Biochemist: The target is an acyl carrier protein from an unclassified Streptomyces, possibly one domain of a longer protein. Such proteins carry growing acyl chains between enzymes. The binder is a nanobody, and numbering runs sequentially along each chain shown.
Target sequence: MSEPAVSVIDGVLEEVATSFGLASVSIDDSFVDLRVNSVAVLRLMAALEKRFDIPLDLVDLFQAQAVDDLVELVTSSLDQRNGE
Starting nanobody, the first parent sequence: EVQLVESGGGLVQPGGSLRLSCAASGYTVSDYSNGWYRQAPGKGREFVAAIKRFGGTRYADSVKGRFTISRDNSKNTVYLQMNSLRAEDTAVYYCAAGRIFLREPDYWGQGTQVTVSS

Backbone model:
Amino acid sequence: MSEPAVSVIDGVLEEVATSFGLASVSIDDSFVDLRVNSVAVLRLMAALEKRFDIPLDLVDLFQAQAVDDLVELVTSSLDQRNGE
Amino acid sequence: EVQLVESGGGLVQPGGSLRLSCAASGYTVSDYSNGWYRQAPGKGREFVAAIKRFGGTRYADSVKGRFTISRDNSKNTVYLQMNSLRAEDTAVYYCAAGRIFLREPDYWGQGTQVTVSS
């Protein structure tokens, strides 16, 4: 499948919007203020893990500075699952 | 074996420009987060700029608007265009790469000296 990056971006944006109750989210949006809401961060991690069938590290989510950092984390976890 | 080889450093007057290059081998630059760090004498290494796997860029506040990071995937090379150089930009500049920008880089180059002086 030659589209994992596009589906990863869209999926991460959707899960962030849902987990934080936002109408829309851009990959350039800051995550610094969002990650203060630890319940929403836990909800986001579970949603991403389920959506992409991957493990994530909660420490990484609390250190993310922008939404595109989350895309990078998900993609890296997908690469490891697929033997990269 | 992964290698990162920086080039393009040198002596330049304040207000001048330099373009640093980082030729990468042993990995594909578009699969990594690639960045530039610098270290002035007697100081710790500090972040300058990064280009993430998916193209997002980050800059230290001290260089925003003056420095531009880019990459050429066909040459497996990362660039740092440095404009409006100041004396405080004097440092050894290191290319670095890692799978995840938020974590410590996995690979480092040997560095190239940039000196900004009258």
Where does the nanobody sit?

Structural biologist: On a largely acidic face of the target, where Asp60, Asp68, Asp69, Glu72 and Asp79 lie near greasy residues such as Val71 and Leu73. The binder brings basic side chains to the acids: Lys52 and Arg58 pair with Asp68 and Asp69, Arg53 and Arg99 with Asp79, and Arg103 with Asp60. Phe54, Ile100 and Leu102 supply greasy contacts. All of this is computed: structures come from modelling, and each verdict on binding is a forecast from a modelled interface score, not a measurement.

Biochemist: Round one pairs two CDR3 mutations, isoleucine 100 to valine and phenylalanine 101 to histidine. What happens?

Structural biologist: Predicted affinity is lower, so the parent sequence stays. Ile100 lies against the target's Leu73 and Ser76, while Phe101 hydrogen-bonds to Glu72 through its backbone. The variant's model is too uncertain to show what replaces those contacts. Histidine is more polar than phenylalanine, which may hurt, but this pair can't assign blame.

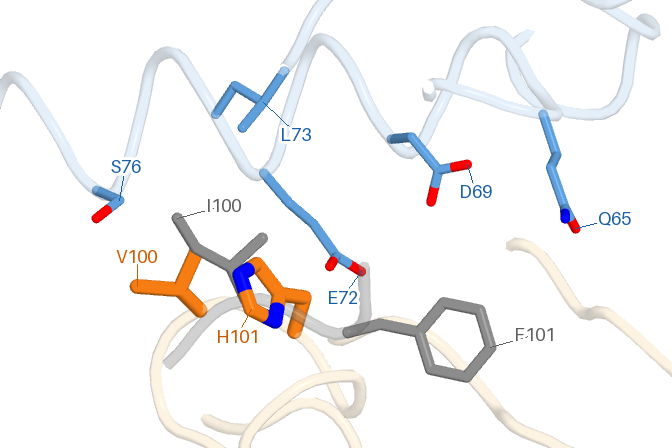
Isoleucine 100 to valine and phenylalanine 101 to histidine, with the old side chains gray, the new ones orange, and the target's Gln65, Asp69, Glu72, Leu73 and Ser76 blue. Here and below, any dashes link polar atoms that lie close in one sampled model; the description keeps to bonds found in a majority of the models.

Biochemist: Next, in CDR2, phenylalanine 54 to leucine alone.

Structural biologist: The two are level by the score, and the parent sequence is kept. Phe54 touches the target's Val71, Glu72 and Thr75; Leu54 instead meets Pro4, Ile27, Asp68 and Val71. Both side chains are greasy, which probably lets either one serve here.

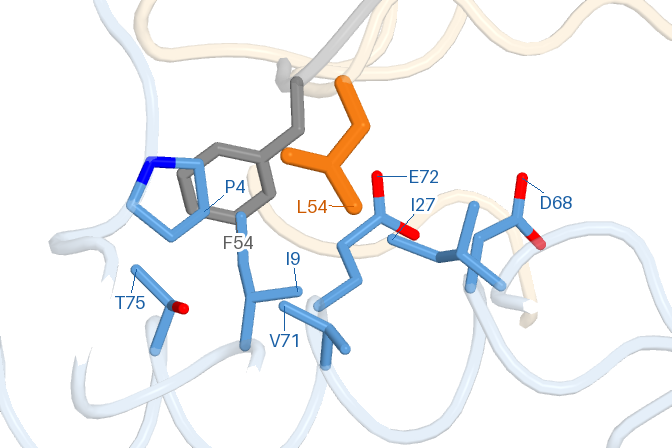
Phenylalanine 54 to leucine, beside the target's Pro4, Ile9, Ile27, Asp68, Val71, Glu72 and Thr75.

Biochemist: Round three joins phenylalanine 54 to leucine with isoleucine 100 to valine.

Structural biologist: Predicted affinity is essentially unchanged, and neither mutation is carried forward. Leu54 touches Ile27 and Val71, and Val100 keeps Leu73 but loses Ser76. Arg53 gains a backbone hydrogen bond to Glu72. Valine is only slightly smaller than isoleucine and equally greasy, a likely reason the swap is tolerated.

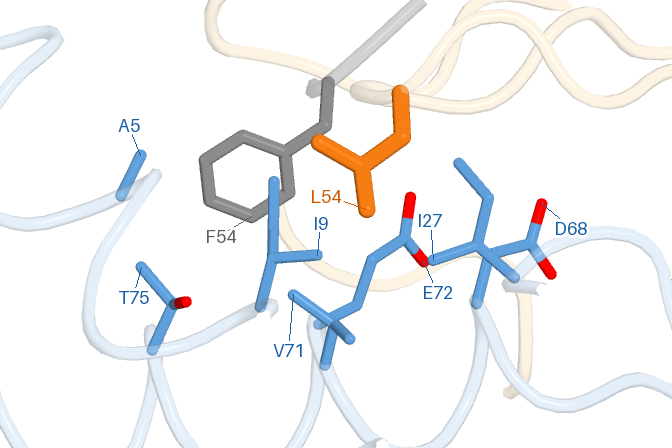
Phenylalanine 54 to leucine, from the round that also changes residue 100, with the target's Ala5, Ile9, Ile27, Asp68, Val71, Glu72 and Thr75.

Biochemist: Arginine 53 to glutamine, in CDR2?

Structural biologist: No real difference by the score; the parent sequence remains. Arg53 has a salt bridge with the target's Asp79, which uncharged glutamine cannot form. Gln53 does make a backbone hydrogen bond to Glu72. Arg99 also pairs with Asp79 in the parent, so the lost charge may be partly redundant.

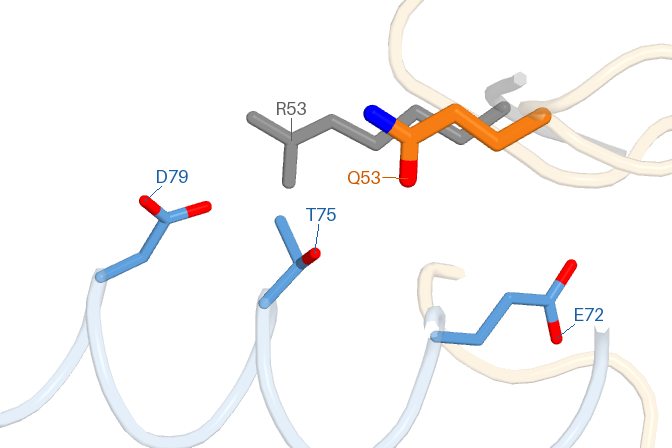
Arginine 53 to glutamine, near the target's Glu72, Thr75 and Asp79.

Biochemist: Round five changes CDR3 twice: arginine 99 to aspartate and leucine 102 to glycine.

Structural biologist: The variant is inferior by the score and is dropped. Arg99 pairs with Asp79, and Leu102 rests against Ala64 and Asp69. No dependable placement emerges for the new residues. Aspartate would put a negative charge where the target is already negative, and glycine has no side chain to fill Leu102's place; either could contribute.

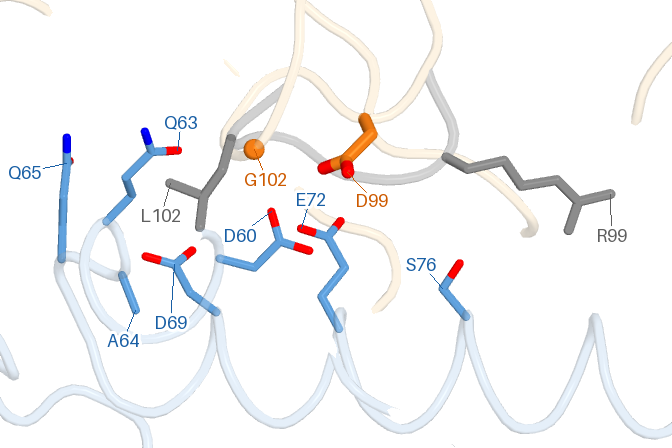
Arginine 99 to aspartate and leucine 102 to glycine, the variant laid onto the earlier design's pose, with the target's Asp60, Gln63, Ala64, Gln65, Asp69, Glu72 and Ser76.

Biochemist: And phenylalanine 101 to histidine by itself?

Structural biologist: Predicted affinity is lower, and the parent sequence stands. This isolates the mutation: histidine at 101 is enough to do harm. Phe101's listed contact, the hydrogen bond to Glu72, comes from its backbone, so the contacts don't explain why the side chain matters. Histidine's greater polarity is one possible reason.

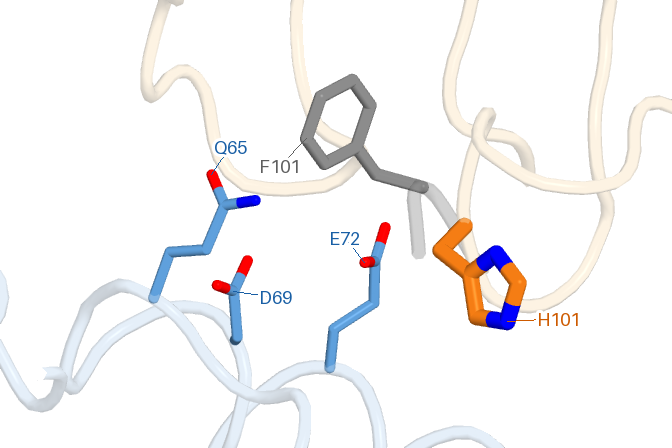
Phenylalanine 101 to histidine, the variant laid onto the earlier design's pose, beside the target's Gln65, Asp69 and Glu72.

Biochemist: Round seven takes glycine 56 to tyrosine in CDR2 and leucine 102 to valine in CDR3.

Structural biologist: It scores on a par with the parent sequence, which is retained. Gly56 makes only slight contact with Asp68, whereas Tyr56 reaches Ile27 and Asp68 and hydrogen-bonds to Asp28. Val102 touches Asp60 and Asp69 but leaves Ala64, and Arg58 loses its hydrogen bond to Gln65. Gains and losses may roughly cancel.

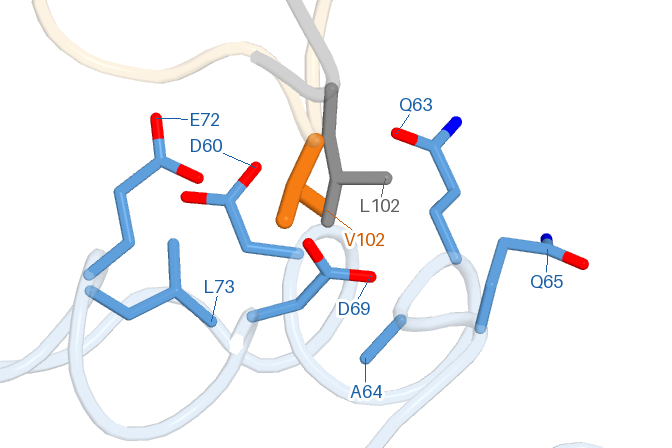
Leucine 102 to valine, from the round that also changes residue 56, with the target's Asp60, Gln63, Ala64, Gln65, Asp69, Glu72 and Leu73.

Biochemist: Now lysine 52 to asparagine with arginine 58 to threonine, both in CDR2.

Structural biologist: Inferior by the score, so neither is adopted. Lys52 and Arg58 both form salt bridges with Asp68 and Asp69, and Arg58 also hydrogen-bonds to Gln65. Both replacements are uncharged, so losing those charge pairs is the likely cost, though the round can't divide it between them.

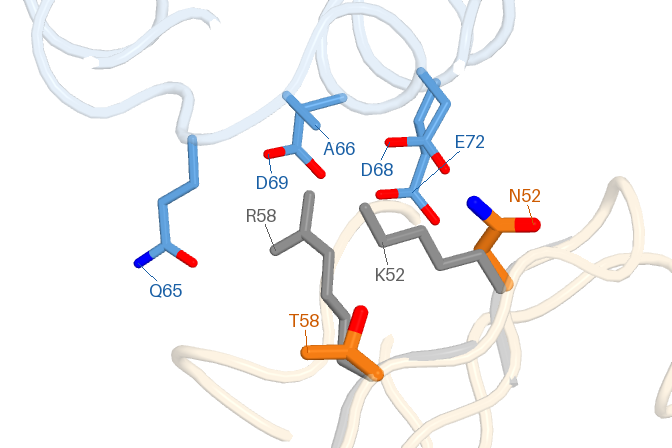
Lysine 52 to asparagine and arginine 58 to threonine, the variant laid onto the earlier design's pose, with the target's Gln65, Ala66, Asp68, Asp69 and Glu72.

Biochemist: Glycine 56 to aspartate plus leucine 102 to lysine?

Structural biologist: Predicted affinity drops, and the parent sequence is unchanged. Gly56 sits by Asp68, so an aspartate there probably invites repulsion. Leu102 has a greasy contact with Ala64 that charged lysine suits poorly, even with Asp69 nearby. The model gives no firm view of either new side chain, and the two effects remain tangled.

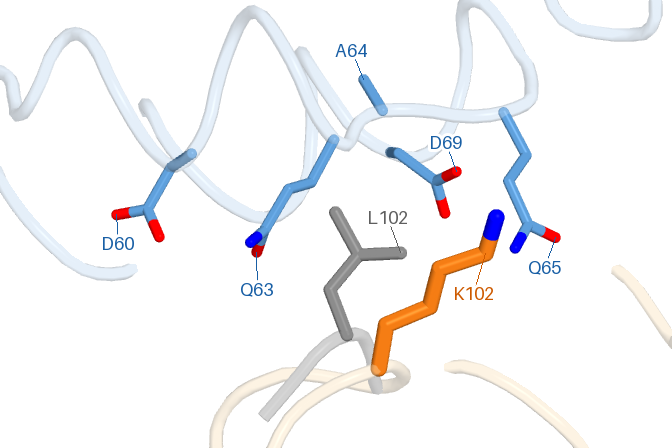
Leucine 102 to lysine, from the round that also changes residue 56, laid onto the earlier design's pose with the target's Asp60, Gln63, Ala64, Gln65 and Asp69.

Biochemist: Round ten: isoleucine 100 to valine with leucine 102 to isoleucine.

Structural biologist: The variant is superior by the score, and both mutations enter the parent sequence. Val100 keeps Leu73 and gives up Ser76. Ile102 keeps Ala64 and Asp69 and adds Asp60, Gln63 and Leu73. That wider greasy contact may account for the gain, but isoleucine 102 hasn't been tested alone.

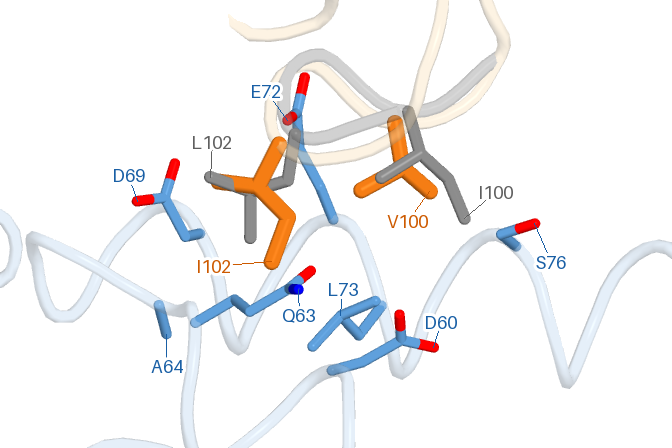
Isoleucine 100 to valine and leucine 102 to isoleucine, with the target's Asp60, Gln63, Ala64, Asp69, Glu72, Leu73 and Ser76.

Biochemist: From that new parent, valine 100 to serine and isoleucine 102 to leucine.

Structural biologist: Far inferior by the score; Val100 and Ile102 stay. Val100 touches Leu73, and Ile102 spans Asp60 to Leu73. Serine is small and polar, a poor match for Leu73, so it is a plausible culprit. Leucine served at 102 in the starting design, but the pair doesn't settle its share.

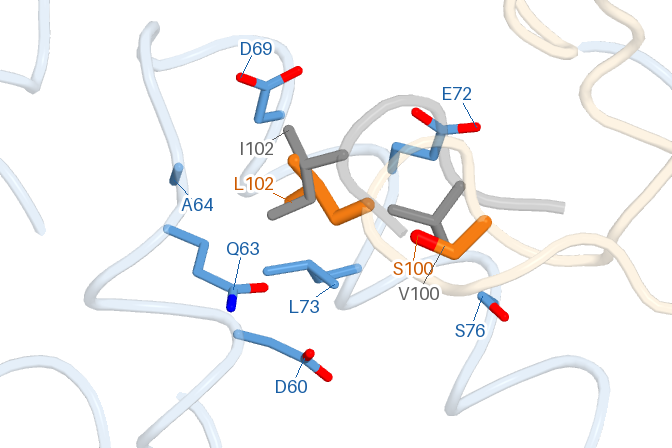
Valine 100 to serine and isoleucine 102 to leucine, with the target's Asp60, Gln63, Ala64, Asp69, Glu72, Leu73 and Ser76.

Biochemist: Phenylalanine 101 to asparagine with isoleucine 102 to tryptophan?

Structural biologist: Predicted affinity is much lower, and the parent sequence holds. Asparagine replaces an aromatic side chain with a polar one, while tryptophan is much bulkier than the isoleucine contacting Ala64 and Leu73. Either change could hurt, and the uncertain model doesn't say which dominates.

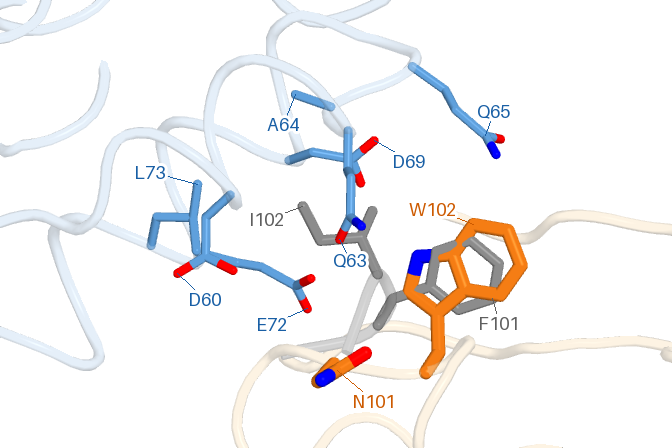
Phenylalanine 101 to asparagine and isoleucine 102 to tryptophan, the variant laid onto the earlier design's pose, with the target's Asp60, Gln63, Ala64, Gln65, Asp69, Glu72 and Leu73.

Biochemist: Phenylalanine 101 to histidine alone, on the current parent?

Structural biologist: By the score it is far inferior, and Phe101 remains. The penalty is larger than on the starting design. As before, the backbone hydrogen bond to Glu72 doesn't reveal what the phenylalanine side chain contributes; losing its greasy character is a reasonable guess.

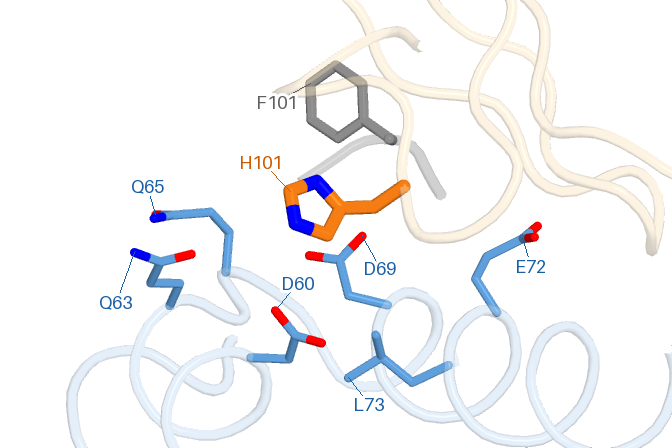
Phenylalanine 101 to histidine, with the target's Asp60, Gln63, Gln65, Asp69, Glu72 and Leu73.

Biochemist: And phenylalanine 54 to leucine on this parent?

Structural biologist: Predicted affinity is higher, and Leu54 joins the parent sequence. Leucine trades Glu72 and Thr75 for Pro4, Ile27 and Asp68 while holding Val71. Those are the contacts it made when it scored level on the starting design, so they don't explain the better result here. The changed CDR3 may matter.

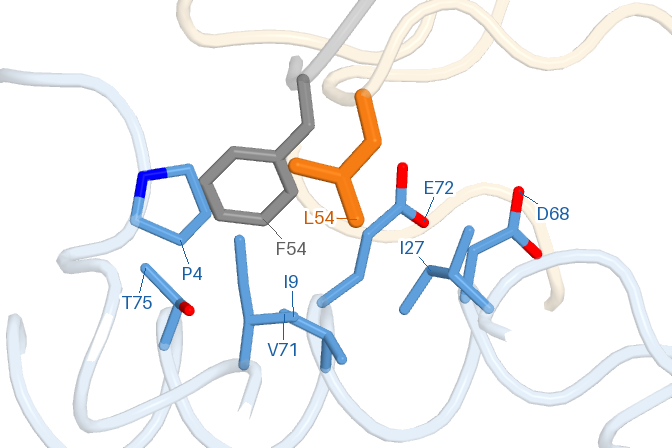
Phenylalanine 54 to leucine, with the target's Pro4, Ile9, Ile27, Asp68, Val71, Glu72 and Thr75.

Biochemist: Round fifteen pairs aspartate 31 to threonine, in CDR1, with arginine 53 to glutamine.

Structural biologist: Superior by a wide margin, so both are carried forward. Asp31 touches only Met1, while Thr31 reaches Met1, Ser2 and Glu3. Gln53 gives up arginine's links to Ser2 and Asp79, keeps the backbone hydrogen bond to Glu72, and meets Pro4. Ser30 also gains a hydrogen bond to Glu3. Removing a negative charge near Glu3 probably helps, but the gain belongs to the pair.

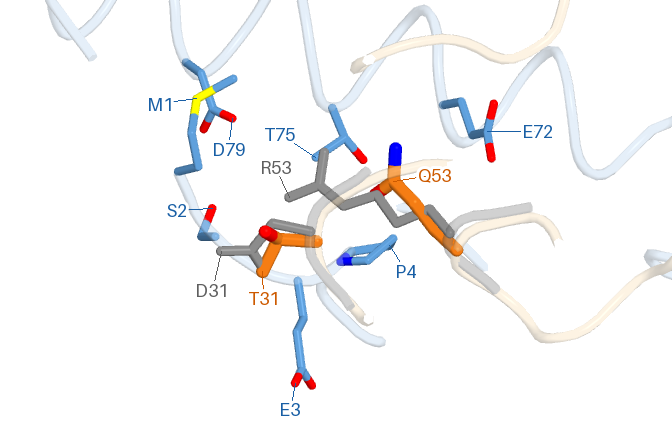
Aspartate 31 to threonine and arginine 53 to glutamine, with the target's Met1, Ser2, Glu3, Pro4, Glu72, Thr75 and Asp79.

Biochemist: Phenylalanine 101 to histidine with proline 105 to tyrosine, both in CDR3?

Structural biologist: Predicted affinity falls sharply, and the parent sequence is kept. Pro105 has no lasting contact with the target. Histidine 101 has already proved costly alone, which may be enough to explain the drop, so tyrosine 105 can't be judged.

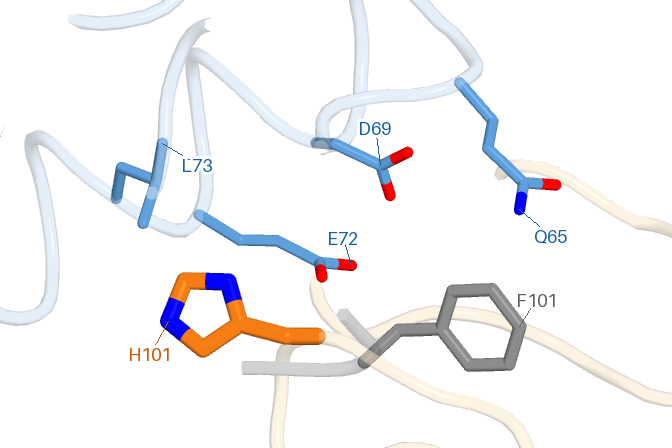
Phenylalanine 101 to histidine, from the round that also changes residue 105, with the target's Gln65, Asp69, Glu72 and Leu73.

Biochemist: The same histidine with aspartate 106 to glutamate?

Structural biologist: Much inferior by the score, and not adopted. Asp106 makes no steady contact either, and glutamate preserves its charge. Histidine 101 is again the likelier burden, with glutamate's own effect unknown.

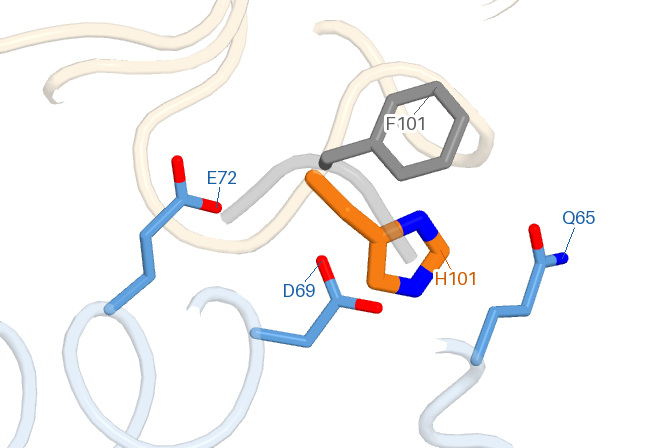
Phenylalanine 101 to histidine, from the round that also changes residue 106, laid onto the earlier design's pose with the target's Gln65, Asp69 and Glu72.

Biochemist: Lysine 52 to serine and leucine 54 to histidine, in CDR2.

Structural biologist: The predicted loss of affinity is large; Lys52 and Leu54 stay. Serine cannot replace lysine's salt bridges with Asp68 and Asp69. Histidine is a more polar fit for leucine's surroundings of Pro4, Ile9, Ile27 and Val71. Both changes look unfavorable, but they aren't separated.

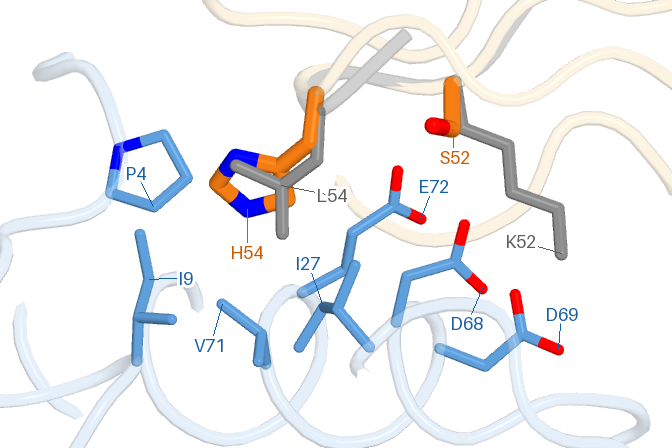
Lysine 52 to serine and leucine 54 to histidine, the variant laid onto the earlier design's pose, with the target's Pro4, Ile9, Ile27, Asp68, Asp69, Val71 and Glu72.

Biochemist: Serine 33 to lysine, in CDR1, with arginine 99 to leucine, in CDR3?

Structural biologist: Far inferior by the score, leaving the parent sequence as it was. Ser33 hydrogen-bonds to Glu72. Arg99 pairs with Asp79, hydrogen-bonds to the backbone of Ser2, and touches Met1 and Ser76. Leucine can't supply that charge or hydrogen bond, a likely part of the loss; lysine 33's share is unclear.

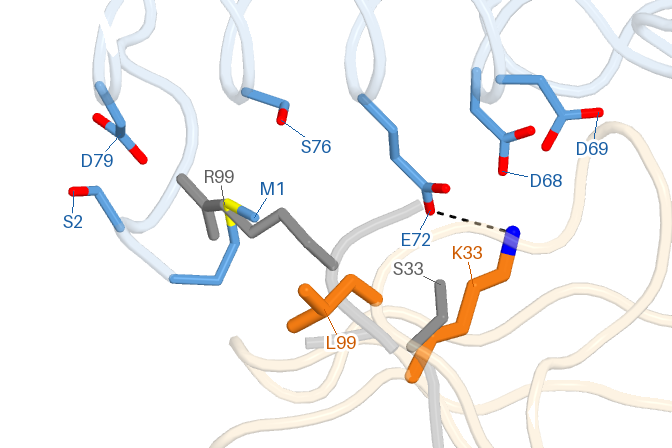
Serine 33 to lysine and arginine 99 to leucine, with the target's Met1, Ser2, Asp68, Asp69, Glu72, Ser76 and Asp79.

Biochemist: Which design stands as the overall best?

Structural biologist: The parent sequence from round fifteen, carrying Thr31, Gln53, Leu54, Val100 and Ile102. Its predicted affinity is far higher than the starting design's.
Final sequence: EVQLVESGGGLVQPGGSLRLSCAASGYTVSTYSNGWYRQAPGKGREFVAAIKQLGGTRYADSVKGRFTISRDNSKNTVYLQMNSLRAEDTAVYYCAAGRVFIREPDYWGQGTQVTVSS

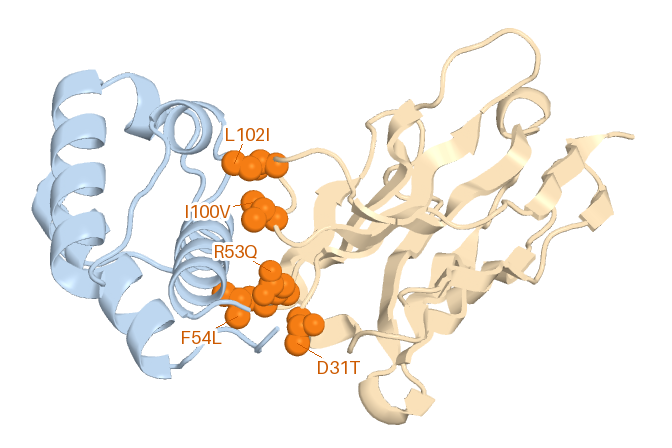
The whole final complex, with the target pale blue, the binder pale orange, and the side chains that differ from the start shown as orange spheres.

Biochemist: So what does this target want from a binder?

Structural biologist: The predictions favor positive charge facing its acids: Lys52 and Arg58 toward Asp68 and Asp69, and Arg99 toward Asp79. Every replacement tried at those positions scores worse, though always alongside a second mutation. Arg103 pairs with Asp60 but is untested. Arginine 53 looks dispensable, since glutamine alone scores level.

Greasy side chains suit 54, 100 and 102. Leucine at 54 depends on context, level at first and better later. Valine at 100 is tolerated, and isoleucine at 102 appears in the improved pair. Phe101 is the clearest single requirement: histidine alone lowers the score on two different parents. Near Met1 and Glu3, uncharged Thr31 looks preferable to aspartate, although it was tested only with Gln53.

What to avoid is negative charge facing the acids, as with aspartate at 99 or 56, and polar residues at the greasy positions. Those warnings rest partly on paired mutations, so they are leanings rather than rules.